The target is a coiled coil domain-containing protein from Bacteroidota.

Target sequence: MNKEDFKNKAKKSIDDIYAKINELEAKQDKVKGDVKAEYEEQLNNLKTKKEELQAKHEALFNASDEKWDEVKSAFSSAADSFKEGFSKIASLL

Starting minibinder: SQQEIAARYAARLAKALVNGQSSVSEEAKDAFDEVFNEAMKLAMQIVDGKISAKKAFKKILKLIKTAKKYGLADEKDLDELEKLAKKEYAKQ

This is the structural model for those sequences.
Amino acid sequence: MNKEDFKNKAKKSIDDIYAKINELEAKQDKVKGDVKAEYEEQLNNLKTKKEELQAKHEALFNASDEKWDEVKSAFSSAADSFKEGFSKIASLL
Amino acid sequence: SQQEIAARYAARLAKALVNGQSSVSEEAKDAFDEVFNEAMKLAMQIVDGKISAKKAFKKILKLIKTAKKYGLADEKDLDELEKLAKKEYAKQ
Repeated sequence: MNKEDFKNKAKKSIDDIYAKINELEAKQDKVKGDVKAEYEEQLNNLKTKKEELQAKHEALFNASDEKWDEVKSAFSSAADSFKEGFSKIASLL
Repeated sequence: SQQEIAARYAARLAKALVNGQSSVSEEAKDAFDEVFNEAMKLAMQIVDGKISAKKAFKKILKLIKTAKKYGLADEKDLDELEKLAKKEYAKQ
């Protein structure tokens, strides 16, 4: 996958993440009262992971050819961390 | 309820995928992302009541088949979840 294709896929991934977070926020009132506080905490953690992923996404556009593999890997790791957080909050629904 | 069980199984599939994600080959990364995103989307659709329990279990089984085909998660975890989802689907 060339750099431009990866950047475009990363942008789409970021856009999808915004939509997913908005859906999770809309579902807060469907969460059982006994896990509602944990749901809000995990949602805040997920928003933090999104912010970190956005920072790594911006780094993709500033990366030199020499540093490309390092920056691509950092973005991928942040995306994996987001997926972990996302699966955790979904278990509370 | 059948809806709660289906949502739990979709979330369990997503968790199995996350637990195995460090072992997924570069060639399988696109398939991994697709299956994971579909499992999470499914879990949310079930909670919203936008999909029947029967359709939800059928889709879970299809996603498990894809996950097994590409080695996206631990095979024992996928086999156990597949057995459970087949049992629930048969009740529909």

Every structure and effect described here is a computed prediction, and none has been confirmed by experiment.

The first round concerns A11V/M44Q/L81I, and predicted binding worsens sharply. In the starting binder, Ala11 rests against target Ser91, Met44 lies among target Glu23, Leu24, Lys27 and Phe86, and Leu81 makes no lasting contact. The variant cannot be placed reliably on the target. Losing methionine's nonpolar surface is a plausible cause, but this round cannot separate the three changes.

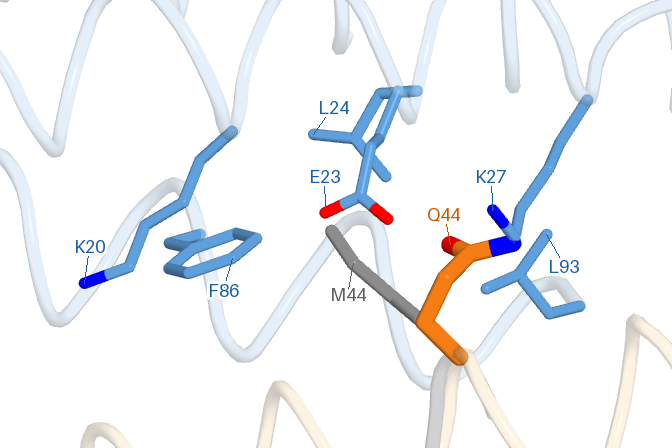
M44Q overlaid on the earlier pose, with the old side chain gray, the new one orange, and target residues including Glu23, Leu24, Lys27 and Phe86 blue. Only one of the repeated predictions is pictured each time, with dashes for its possible hydrogen bonds; the description keeps to bonds found in a majority of the models.

Under K15Q, predicted affinity moves upward. Lys15, on the binder's first helix, only grazes target Ser87, whereas glutamine settles against it. A neutral amide may suit this small polar neighbor better than a charged amine does. K15Q is carried forward into the parent sequence, the best design so far.

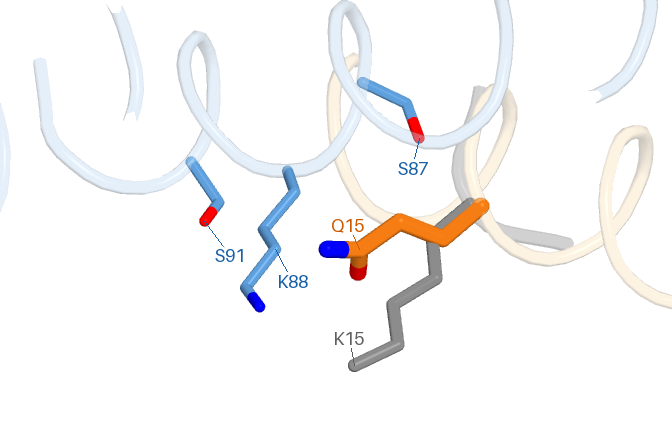
K15Q beside target Ser87, Lys88 and Ser91.

For Q3N, the prediction is probably no real difference. Neither amide, near the start of the first helix, keeps in touch with the target, so the shortening presumably has little to disturb. The parent sequence stands.

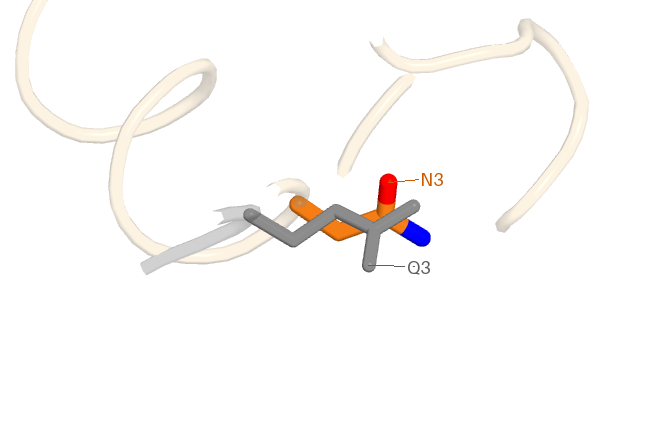
Q3N, with no target residue close enough to draw.

The A11N/Q21A/M44R variant's affinity is estimated to be far lower than that of the parent sequence, and no dependable binding arrangement emerges. Besides altering positions 11 and 44 again, it removes binder Gln21, which leans on target Asp80 and hydrogen-bonds to its backbone. Alanine's side chain cannot form that bond, and Arg44 may repel target Lys27, but the blame cannot be apportioned.

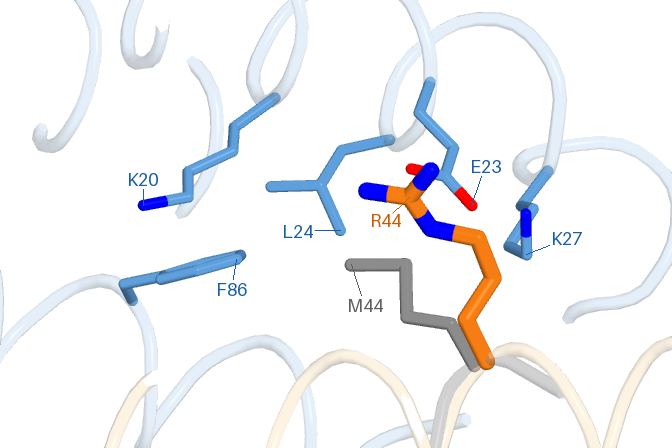
M44R overlaid on the earlier pose, near target Glu23, Leu24, Lys27 and Phe86.

With Q45E in place, the binder is expected to hold the target about as before. Position 45, on the second helix, has no steady target partner with either side chain. Nearby binder Val47 picks up a contact with target Lys30 without evident benefit, and the change is not kept.

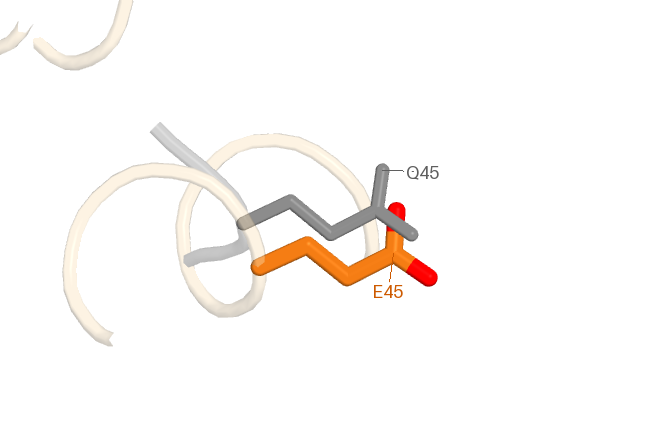
Q45E, with no target residue within drawing range.

For F32R/D33K/V47D, computed binding is much lower, with no trustworthy pose. In the parent sequence, Phe32 brushes target Lys83, Asp33 forms a salt bridge with that lysine, and Val47 sits against target Lys27 and Leu93. Placing positive charges beside Lys83 could be costly, as could pressing a carboxylate against leucine.

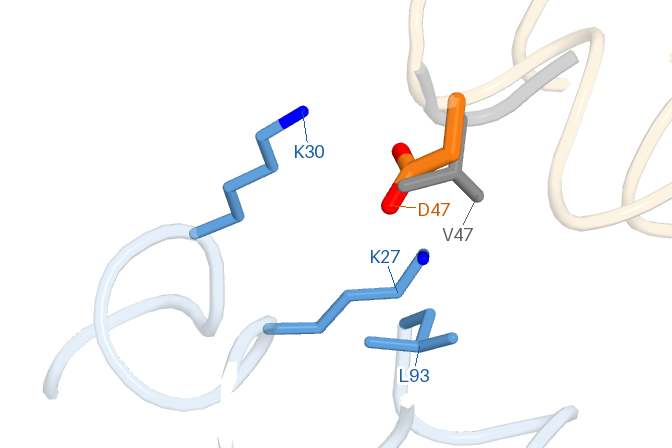
V47D overlaid on the earlier pose, near target Lys27, Lys30 and Leu93.

The next round concerns D48W, and modelled binding worsens. Binder Asp48 forms salt bridges with target Lys27 and Lys30, despite lying near the like-charged Glu23. Tryptophan rests on Lys27 but cannot pair with its charge. Binder Met44 and Val47 also lose Lys27, and Ala11 loses target Ser91, suggesting that the bulky ring unsettles the wider fit.

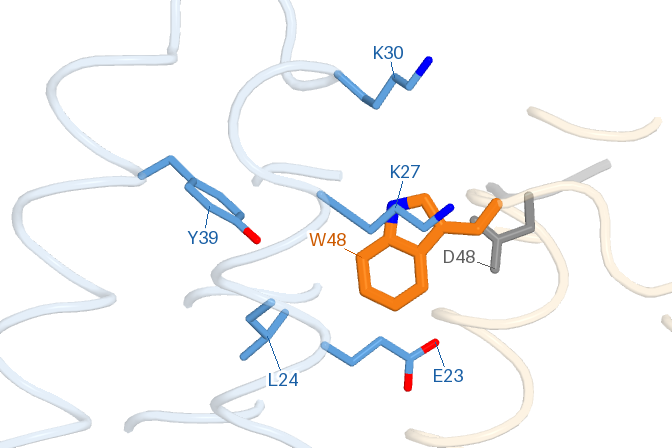
D48W among target Glu23, Leu24, Lys27, Lys30 and Tyr39.

Under A14M/M40A/A85V, predicted affinity climbs steeply. Binder Ala14 scarcely reaches target Ser87, while Met14 extends to target Phe86. On the second helix, Ala40 retains Met40's contact with Phe86 but gives up target Ser87 and Ala90. Position 85 has no steady contact before or after. Elsewhere, binder Phe32 closes onto target Lys83, and binder Asp48 is no longer near target Glu23.

One reading is that shrinking position 40 makes room for a methionine approaching the aromatic ring from the other helix, though no change is tested alone. All three join the parent sequence.

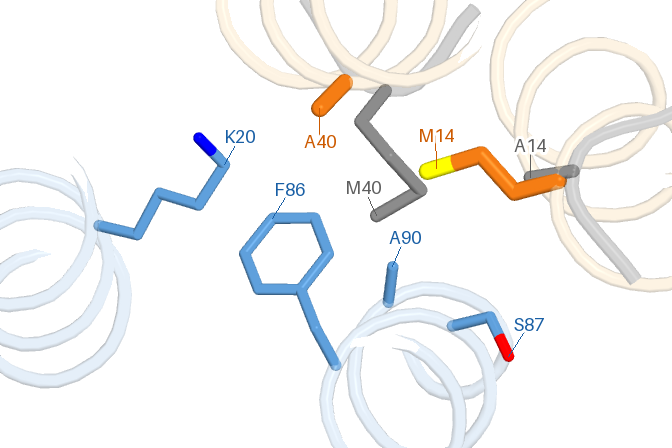
M40A and A14M with target Lys20, Phe86, Ser87 and Ala90.

V18G, by the prediction, probably brings a large loss in affinity. Binder Val18 nestles against target Lys83 and Glu84, and the glycine variant finds no convincing placement. Even charged residues have carbon stems that a valine can cover. Glycine offers no such cover and may also loosen the first helix.

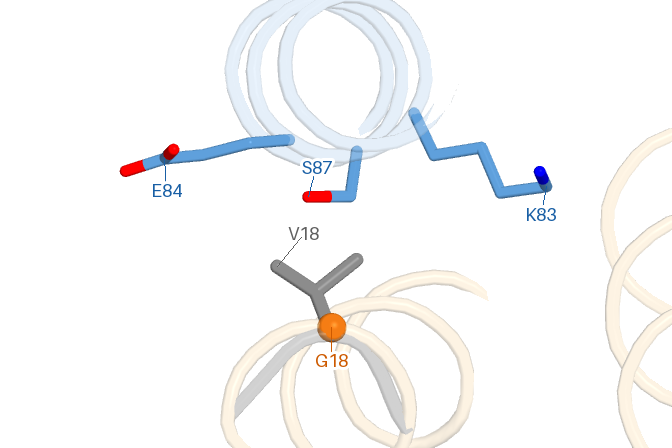
V18G overlaid on the earlier pose, near target Lys83, Glu84 and Ser87.

The V18H variant's affinity is estimated to be far below that of the parent sequence. Its placement is also uncertain, so nothing dependable replaces valine's packing on target Lys83 and Glu84. Since both removing the side chain and installing a larger, polar ring fare badly, the site seems to prefer a compact hydrophobic group.

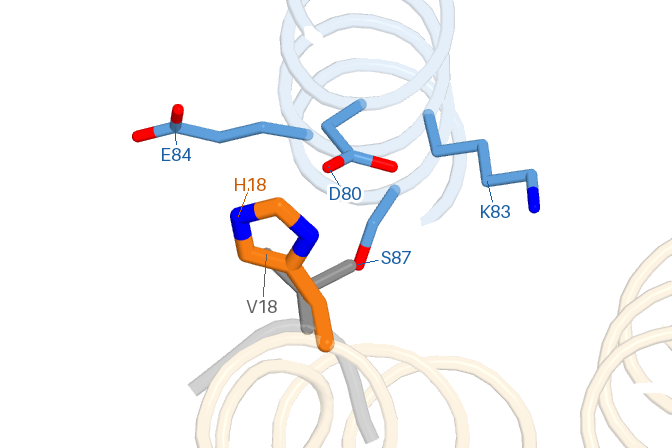
V18H with target Asp80, Lys83, Glu84 and Ser87.

Once D48R is made, the binder is predicted to hold the target much more loosely. The salt bridges to target Lys27 and Lys30 disappear, arginine finds no stable partner, and binder Met44 loses Lys27. Together with D48W, this suggests that negative charge matters here and that a positive one adds repulsion.

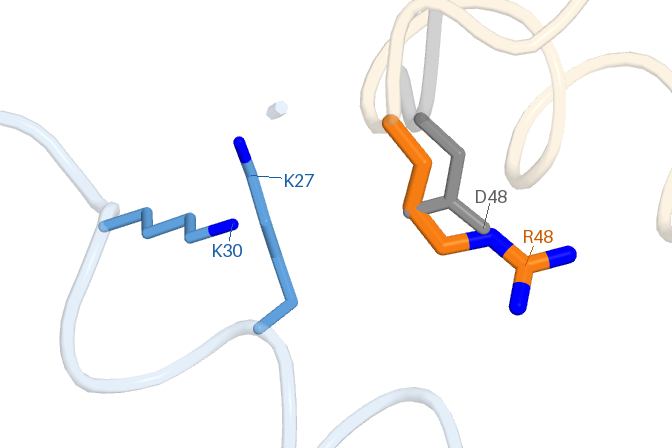
D48R beside target Lys27 and Lys30.

For V47E, modelled binding is lower. Binder Val47 contacts target Lys27 and Leu93 and makes a backbone hydrogen bond to Lys30. Glutamate retains only the Lys27 packing and gains no salt bridge. Nearby lysines might seem to invite an acid, but nonpolar contact with Leu93 appears more valuable.

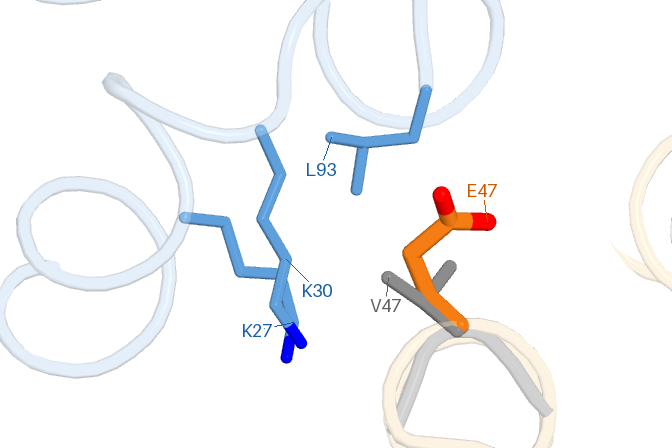
V47E beside target Lys27, Lys30 and Leu93.

This round takes M44Q alone, and predicted binding worsens greatly. Binder Met44 now lies against target Glu23 and Lys27, whereas glutamine merely skims these, Leu24 and Phe86. The side chains are similar in length, which points to polarity as the problem. The same change may have contributed to the first round's loss.

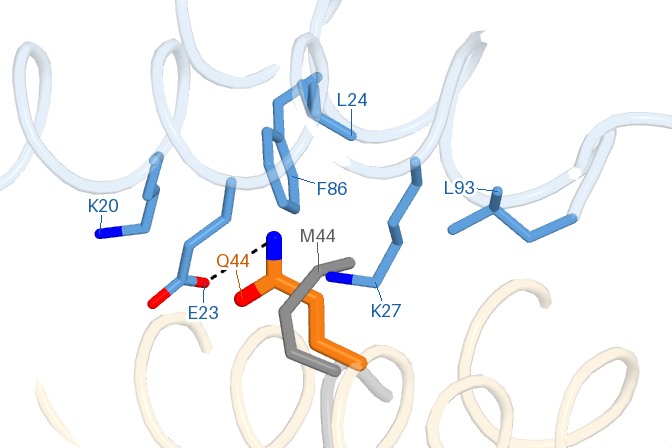
M44Q among target Glu23, Leu24, Lys27 and Phe86.

Under Q21E/A39L/Y89F, computed affinity falls steeply, leaving no reliable model of the complex. Of the three original binder residues, only Gln21 steadily touches the target. Glutamate cannot donate a hydrogen bond to the backbone of target Asp80 and may repel its side chain. The other changes could instead disturb the binder's own fold, so the cause stays open.

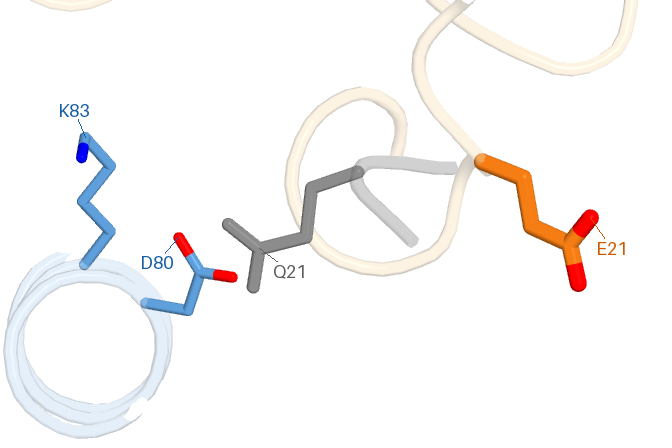
Q21E overlaid on the earlier pose, near target Asp80 and Lys83.

The prediction for A7L is a probable gain in affinity. Ala7, on the binder's first helix, has no consistent target contact, while leucine reaches target Leu93. Binder Val47 also gains target Lys30, although Ala11 loses target Ser91. Burying nonpolar surface between the leucines likely explains the benefit, and A7L enters the parent sequence.

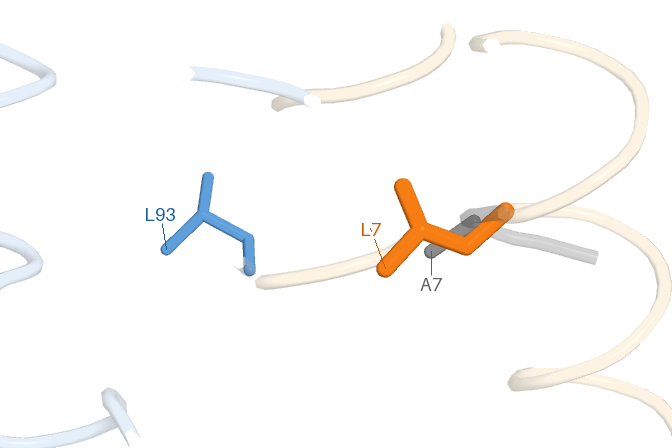
A7L beside target Leu93.

The A31V variant's affinity is estimated to be close to that of the parent sequence. Neither side chain at this second-helix position engages the target. Binder Asp48 gains a salt bridge with target Lys30, but that contact does not show up in the outcome, and the change is dropped.

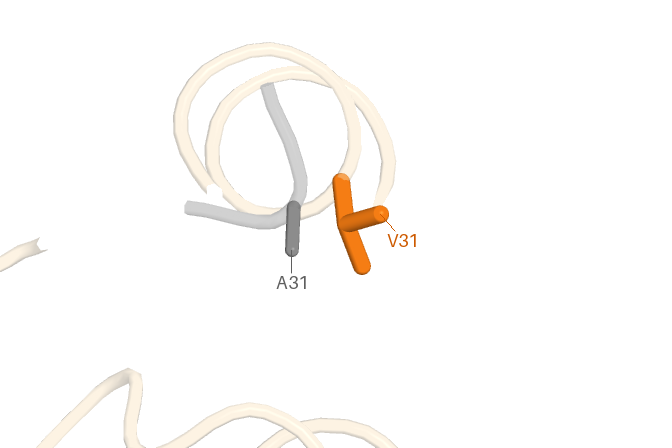
A31V, with no target residue near enough to show.

The best design combines A7L/A14M/K15Q/M40A/A85V and is predicted to bind far better than the start.

Final sequence: SQQEIALRYAARLMQALVNGQSSVSEEAKDAFDEVFNEAAKLAMQIVDGKISAKKAFKKILKLIKTAKKYGLADEKDLDELEKLVKKEYAKQ

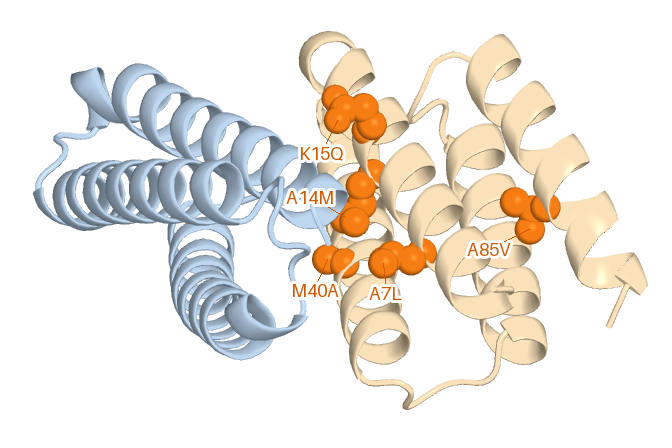
The whole final complex, with the target pale blue, the binder pale orange and side chains that differ from the start as orange spheres.

For this target, the predictions favor nonpolar contacts along the binder's first two helices. On the first, that means leucine at 7 for target Leu93 and compact valine at 18 for target Lys83 and Glu84. On the second, it means methionine at 44 for target Glu23, Leu24 and Lys27, and valine at 47 for target Lys27, Lys30 and Leu93. Binder Met14 and Ala40 join Phe36 around target Phe86, though they are supported only as a set with Val85.

Among polar positions, the predictions favor neutral Gln15, which hydrogen-bonds to target Ser87 in the final model, and acidic Asp48 opposite target Lys27. The model also retains binder Gln21 on the backbone of target Asp80 and binder Asp33 paired with target Lys83, neither tested alone. The changes to avoid are glycine or histidine at 18, polar replacements at 44, acids at 47, and bulky or positive replacements at 48. Single changes away from the contact surface, at 3, 31 and 45, bring no predicted advantage.